Nanobody design against a transcriptional activator from Actinophytocola oryzae

An arginine set among the leucines and alanines of a helix was the most distinctive residue of the site on this target, a transcriptional activator from Actinophytocola oryzae. All structures and binding effects described here were computed, and none is an experimental finding.

Target sequence, possibly a single domain: MARGPAQALSLVDALAMDKRLTGHHRLHAVRAHLLEMSGDTEGALAEYRLAAGLTRSLPEQRYLHTRAAALATRTRHPSWPARPGQPG

Starting nanobody: EVQLQASGGGLVQAGGSLRLSCAASRSISSFILMGWYRQAPGKQRELVASITSKGMTAYPDSVKGRFAISRDNAENTVYLQMNSLKPEDTAVYYCNTEDYSGREFWGQGTQVTVSS

Here is the predicted structure of the unmutated complex.
């Protein structure tokens, strides 16, 4: 069983050594997924939002925000209606 | 409805520091995520700091080690400590929160200008 974010971050750090991965949002999205698998839901949410903020692609931003919202709805408040915010 | 008031911006010399504040009209313990974004003229808005209700933080590489986000539940305020400021940090800074129902709230921006 994975033991929290240290193992997840070790995997992501190996990927980050590749300078050609200048699209940092993918590394943060992978880190978010690994944190989610480790049971660190709040760390995962922060990394998904960080990934969404790093990409210039509107479809990727929407995907990552939707991913974070679905995670928050499923894991913290199952009866919580999901209403992802829109920029004002 | 939640209101967020961002403050603490201003003009500062390169290498200097500023501390931004984001005061919420409700207890910040009701938010699962809080963060700061910035937008420079002609550029897309970008995240610069995020903190969870349990205190986990995340930063993009461009500010990591220089910026620190924190929260004070007693004051219902989220802070962004910005150190070693560079002219490229010049932007309007916005705070943002997300509650447990997935609703996002945005503050008005505060201008940060870093002169050389």
């Amino acid at each position: 069983m994975a033991r929290g974010p240290a193992q997840a971050l070790s995997l992501v750090d190996a990927l980050a050594m590749d300078k050609r991965l200048t699209g940092h949002h993918r590394l943060h999205a992978v880190r978010a997924h690994l944190l989610e698998m480790s049971g660190d839901t709040e760390g995962a949410l922060a990394e998904y939002r960080l990934a969404a903020g790093l990409t210039r692609s509107l479809p990727e931003q929407r995907y990552l925000h939707t991913r974070a919202a679905a995670l928050a709805t499923r894991t913290r408040h199952p009866s919580w209606p999901a209403r992802p915010g829109q920029p004002g | 409805e939640v209101q967020l008031q961002a403050s603490g911006g201003g003009l500062v010399q390169a290498g200097g520091s500023l501390r931004l504040s984001c005061a919420a009209s409700r207890s910040i313990s009701s938010f699962i995520l809080m963060g700061w974004y910035r937008q420079a003229p002609g550029k897309q808005r970008e995240l610069v700091a995020s903190i969870t209700s349990k205190g986990m933080t995340a930063y993009p590489d461009s500010v990591k080690g220089r910026f620190a986000i924190s929260r004070d539940n007693a004051e219902n305020t989220v802070y962004l400590q910005m150190n070693s400021l560079k002219p490229e940090d010049t932007a309007v800074y916005y705070c943002n929160t997300e509650d447990y129902s997935g609703r996002e709230f945005w503050g008005q921006g505060t201008q940060v200008t870093v002169s050389s």

Numbering is sequential along each chain and follows no antibody scheme. Each trial was compared with the baseline, the best design up to that point. The starting nanobody could not be placed on the target with confidence.

1. For the Thr52→Ser variant, the predicted strength of binding stayed about the same. Removing a methyl group from this CDR2 side chain left the nanobody still without a reliable pose, so there were no contacts to compare. Thr52 was kept.

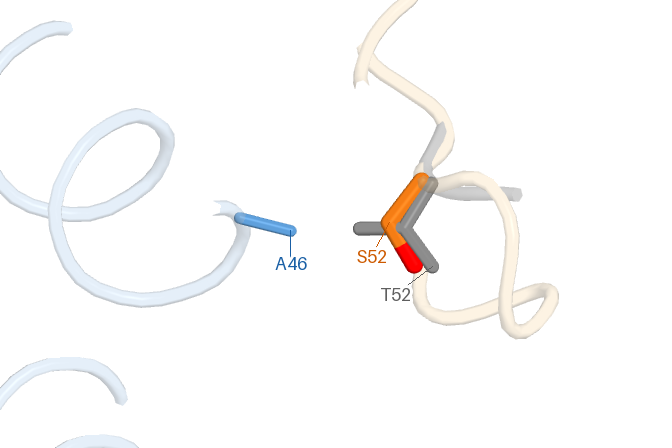
Thr52→Ser is shown with target Ala46, the old side chain in gray, the new one in orange and the target in blue. Dashes in these pictures mark polar contacts in a single prediction; the text goes by what most predictions agree on, which may be fewer bonds.

2. It seemed that Met56→Tyr + Tyr100→Asp, placed in the baseline, was highly favorable to predicted binding. A defined pose emerged, in which Tyr56 of CDR2 lay against target Leu35, Gly43, Ala46 and Glu47 and hydrogen-bonded to that glutamate. Asp100 of CDR3 formed a salt bridge with target Arg76. Either substitution could have driven the gain, and both entered the baseline.

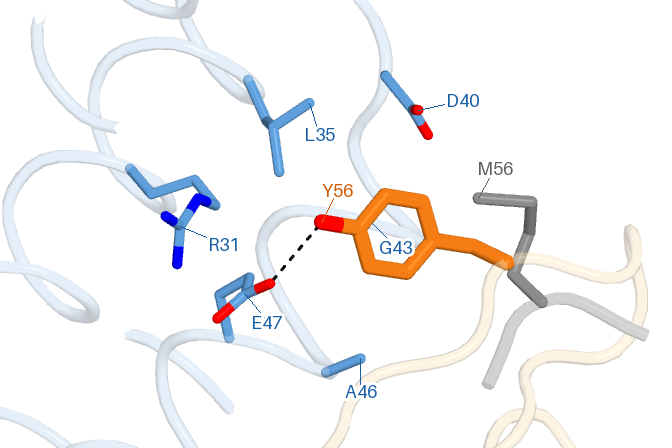
Met56→Tyr is shown with target Leu35, Gly43, Ala46 and Glu47.

3. The Thr52→His + Glu98→Tyr variant was expected to bind far less tightly than the baseline. Binder Thr52 had hydrogen-bonded to target Glu42, and Glu98 of CDR3 had formed a salt bridge with target Arg49. With rings at both positions, no dependable pose remained. Crowding or the lost polar contacts may have been responsible, and the pair was dropped.

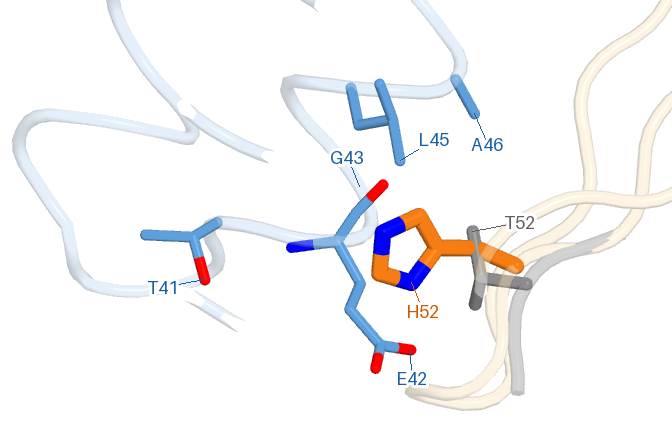
Thr52→His is shown with target Glu42, Leu45 and Ala46.

4. For the Lys54→Arg + Tyr56→Met variant, computed binding strength shrank sharply. Lys54 of CDR2 had rested against target Glu42 and bonded to it through the backbone, which arginine could also do in principle. The loss of a defined pose therefore more likely reflected removal of the binder's Tyr56 ring and hydroxyl. Neither substitution was kept.

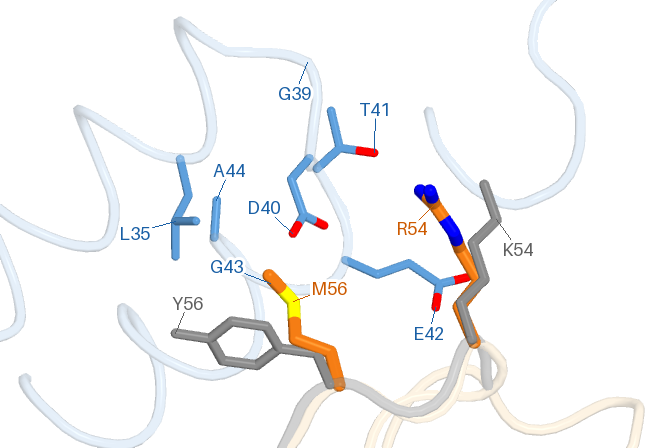
Lys54→Arg + Tyr56→Met is shown with target Leu35, Glu42 and Gly43.

5. In the baseline, Ile32→Leu + Lys54→Arg appeared inconsequential for modelled binding. Ile32 of CDR1 had touched target Leu45, whereas leucine met target Ala72, Thr75 and Arg76. That arginine also gained a salt bridge with binder Glu98 and backbone hydrogen bonds with binder Asp99 and Asp100, to no net benefit. Binder Arg54 preserved the contacts with target Glu42, supporting the reading of trial 4. The baseline was unchanged.

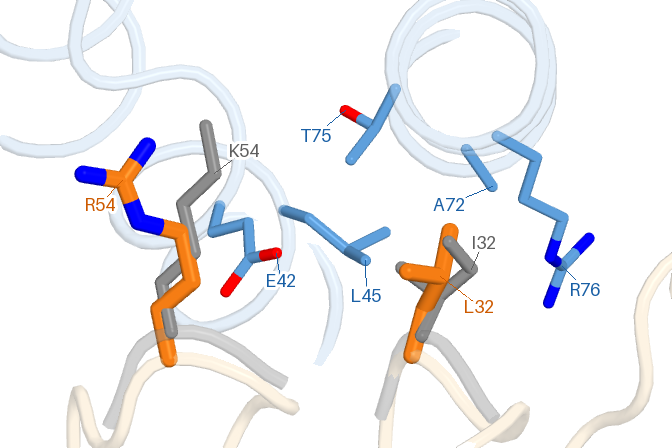
Ile32→Leu + Lys54→Arg is shown with target Glu42, Leu45, Ala72, Thr75 and Arg76.

6. The Ile32→Gly variant was predicted to hold the target much more weakly than the baseline. The side chain that had leaned on target Leu45 was gone, as was any reliable pose. Glycine removes nonpolar surface and loosens the backbone, and either effect could have unsettled CDR1. Ile32 stayed.

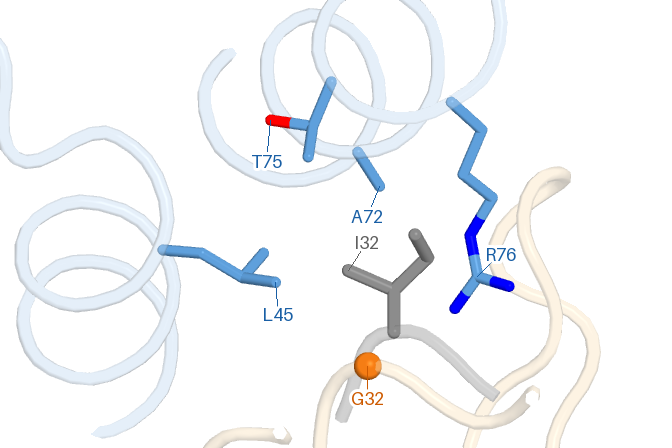
Ile32→Gly is shown with target Leu45, Ala72, Thr75 and Arg76.

7. With Asp100→Val, the predicted strength of binding fell steeply. Valine could not reproduce the salt bridge with target Arg76, and the nanobody's placement became uncertain. This suggested that the carboxylate mattered in this baseline, and Asp100 was retained.

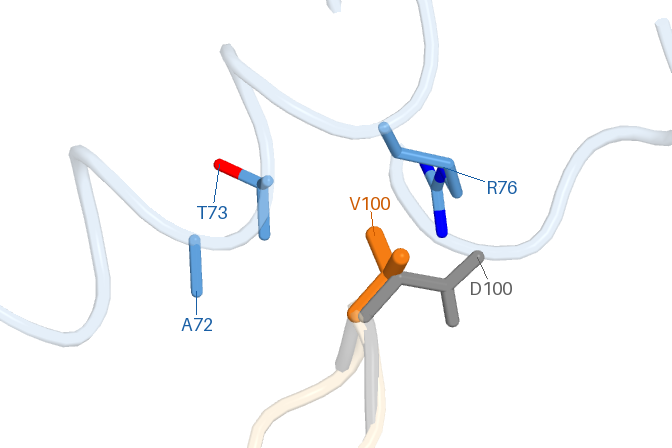
Asp100→Val is shown with target Ala72, Thr73 and Arg76.

8. It seemed that Tyr56→Leu was strongly unfavorable to computed binding. Leucine is hydrophobic, but it lacks both the flat ring that had covered target Gly43 and its neighbors and the hydroxyl that had bonded to target Glu47. No convincing pose was found, implying that nonpolar bulk alone was insufficient. Tyr56 stayed.

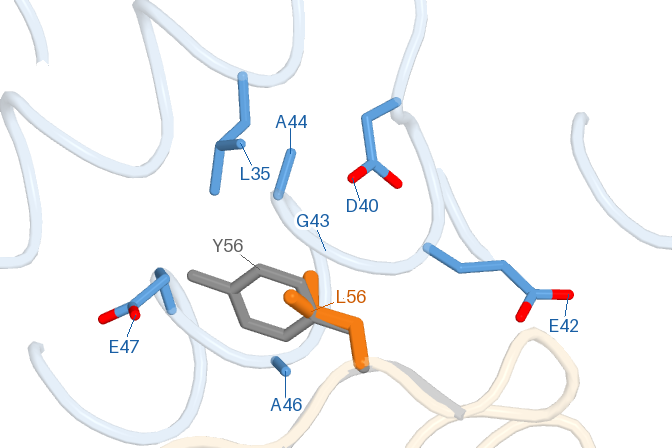
Tyr56→Leu is shown with target Leu35, Gly43, Ala46 and Glu47.

9. The Ser53→His variant was expected to bind less tightly than the baseline. Ser53 of CDR2 had hydrogen-bonded to target Glu42 through both backbone and side chain, while histidine only grazed target Glu42, Thr75 and Arg76. The small hydroxyl probably fitted the carboxylate in a way the ring could not, and serine was kept.

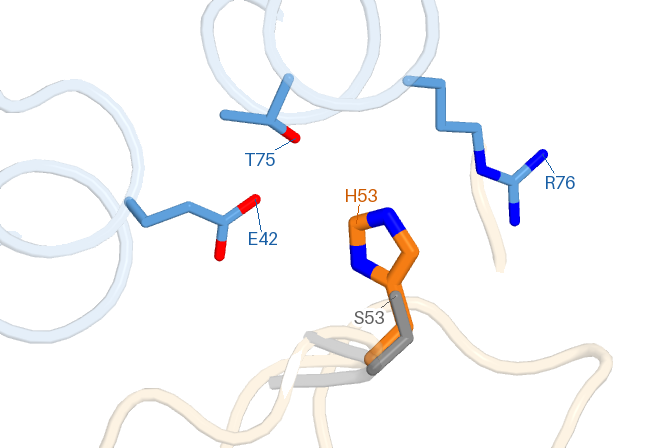
Ser53→His is shown with target Glu42, Thr75 and Arg76.

10. For the Tyr59→Thr + Glu98→Thr variant, modelled binding strength grew. Position 59 of CDR2 only brushed target His28 and Leu50, before and after, while binder Thr98 replaced the salt bridge to target Arg49 with a hydrogen bond. Binder Ile32 gained contact with target Glu42 as binder Lys54 lost it, and binder Ala58 took over from Tyr56 against target Ala46. A shorter residue at 98 may have let the interface settle, but neither substitution was tested alone. Both were carried forward.

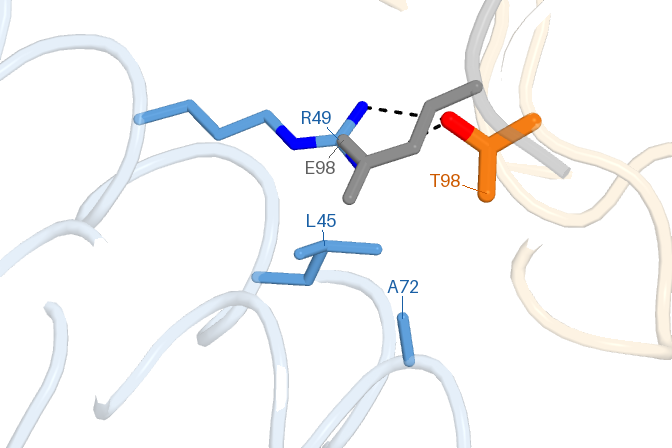
Glu98→Thr is shown with target Leu45, Arg49 and Ala72.

11. Placed in the updated baseline, Tyr56→Leu appeared very unfavorable to predicted binding. Tyrosine had still contacted target Leu35, Gly43 and Glu47, with its hydrogen bond intact, and leucine again gave no trustworthy pose. The gains of trial 10 had apparently not eased the dependence on Tyr56, which was retained.

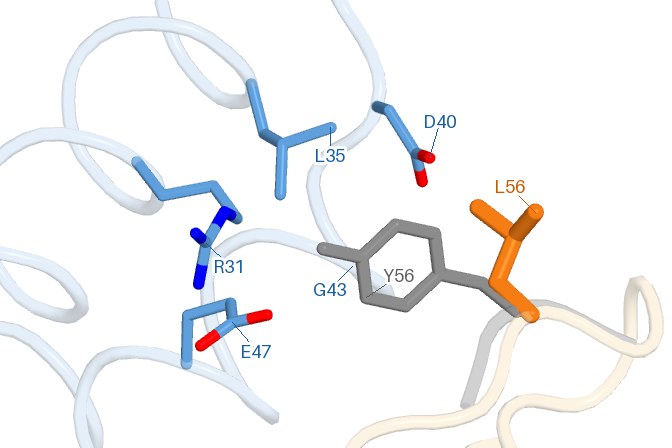
Tyr56→Leu is shown with target Arg31, Leu35, Gly43 and Glu47.

12. The Leu33→Glu variant was predicted to bind far more weakly than the baseline. Leu33 of CDR1 had nestled against target Leu45, Ala46 and Arg49, and glutamate left the pose unresolved. Burying a charge on this largely nonpolar patch probably cost more than the nearby arginine could repay. The substitution was dropped.

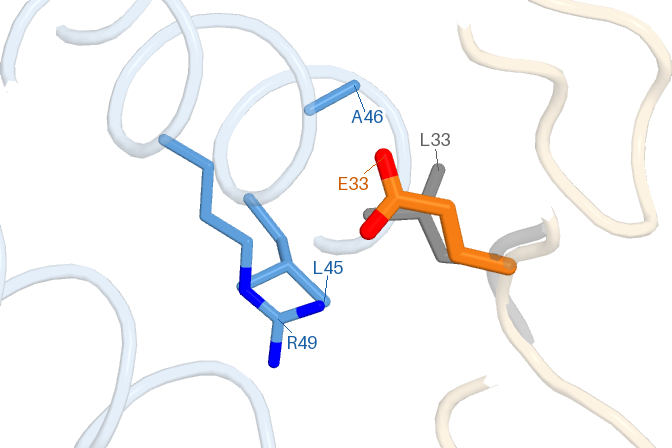
Leu33→Glu is shown with target Leu45, Ala46 and Arg49.

13. With Leu33→Phe, the computed strength of binding rose. Phenylalanine met the same target residues, Leu45, Ala46 and Arg49, perhaps covering them more fully. Binder Ala58 lost contact with target Ala46, while framework Gln44 gained hydrogen bonds to target Gln61 and the backbone of target Gly53 and Thr55, so part of the benefit may have been indirect. Phe33 joined the baseline.

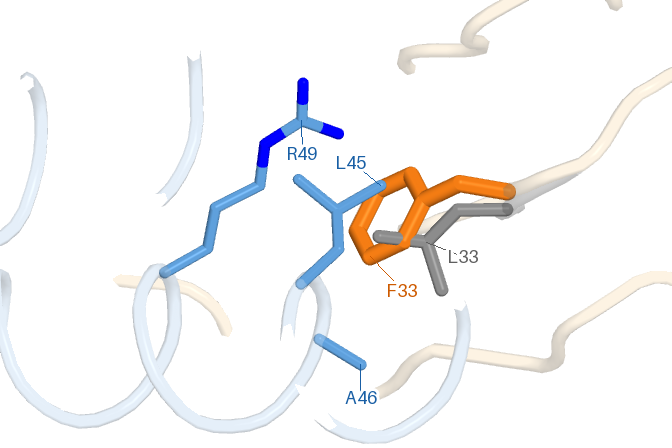
Leu33→Phe is shown with target Leu45, Ala46 and Arg49.

14. It seemed that Phe33→His + Ser101→Asp was unfavorable to modelled binding. Histidine kept the ring's neighbors and added a hydrogen bond to target Arg49, and Asp101 of CDR3 pressed on target Arg76, which serine had only skimmed. However, binder Glu104 no longer packed against target Arg49. A polar ring may have suited the patch less well, although the two effects could not be separated. Neither substitution was adopted.

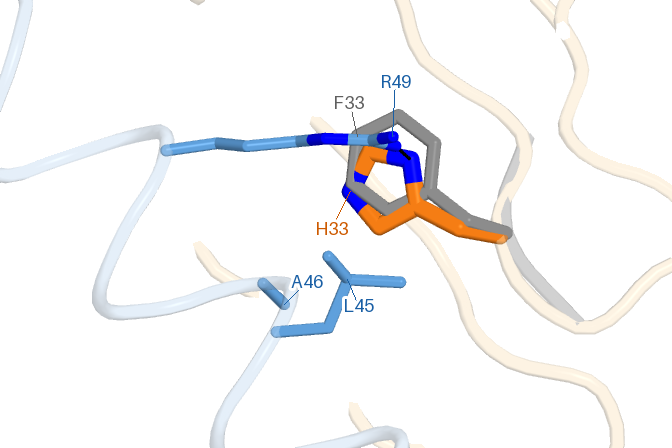
Phe33→His is shown with target Leu45, Ala46 and Arg49.

15. The Tyr56→Ala + Asp100→Asn variant was expected to bind much less tightly than the baseline. It had no reliable pose and was discarded. Binder Asp100 had by then been only in marginal contact with target Arg76, whereas binder Tyr56 had still engaged target Leu35, Gly43 and Glu47. Losing the tyrosine was the likelier cause, though the lost charge may have contributed.

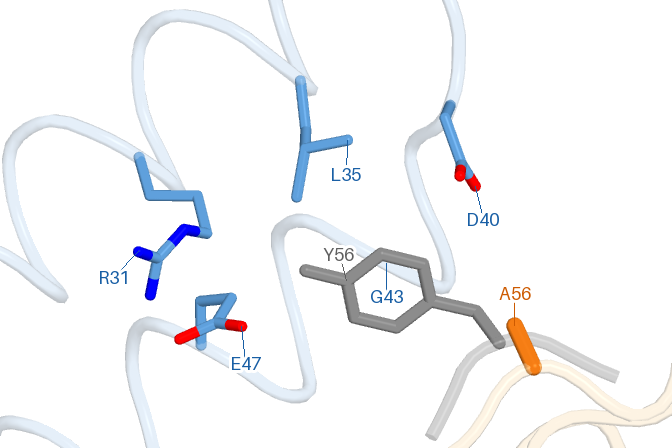
Tyr56→Ala is shown with target Leu35, Gly43 and Glu47.

16. For the Glu104→Gly variant, predicted binding strength dropped greatly. Glu104 of CDR3 had lain against target Arg49 and formed a salt bridge with it, but glycine made no consistent contact. The pose shifted and binder Gln44 lost its hydrogen bonds to target Gly53, Thr55 and Gln61, suggesting that the glutamate had helped orient the whole nanobody. Glu104 was kept.

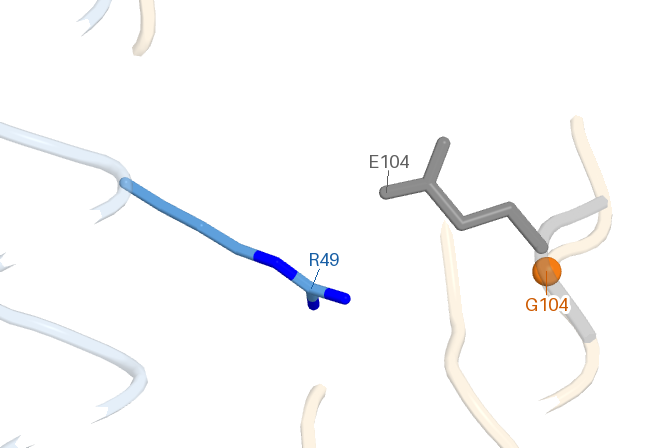
Glu104→Gly is shown with target Arg49.

The best design came from trial 13 and carried Leu33→Phe + Met56→Tyr + Tyr59→Thr + Glu98→Thr + Tyr100→Asp. It was predicted to bind far better than the start, with moderate confidence in its interface.

Final nanobody: EVQLQASGGGLVQAGGSLRLSCAASRSISSFIFMGWYRQAPGKQRELVASITSKGYTATPDSVKGRFAISRDNAENTVYLQMNSLKPEDTAVYYCNTTDDSGREFWGQGTQVTVSS

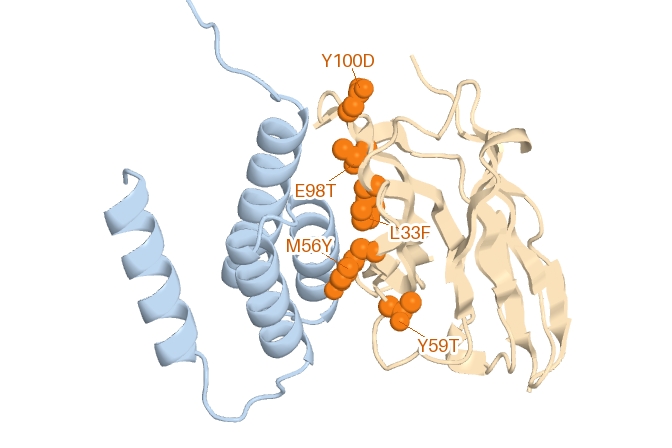
The final complex is shown with the target in pale blue, the nanobody in pale orange and the side chains that differ from the start as orange spheres.

The predictions favored a binder that surrounded target Arg49, with an acid at 104 for the salt bridge, a hydrogen-bonding threonine at 98 (tested only together with Thr59), and a large nonpolar residue at 33, where phenylalanine surpassed leucine. They also favored tyrosine at 56, reaching across target Gly43 to Glu47, small hydroxyl residues at 52 and 53 beside target Glu42, and an aliphatic side chain at 32. In the framework, Gln44 supplied hydrogen bonds, while Glu46, Leu47 and Pro60 covered the patch formed by target Arg49, Leu50 and Gly53. Aspartate was preferred to valine at binder position 100, though its contact later faded. On the binder, the predictions argued against methionine, leucine or alanine at 56, glycine at 32 or 104, histidine at 53 and glutamate at 33.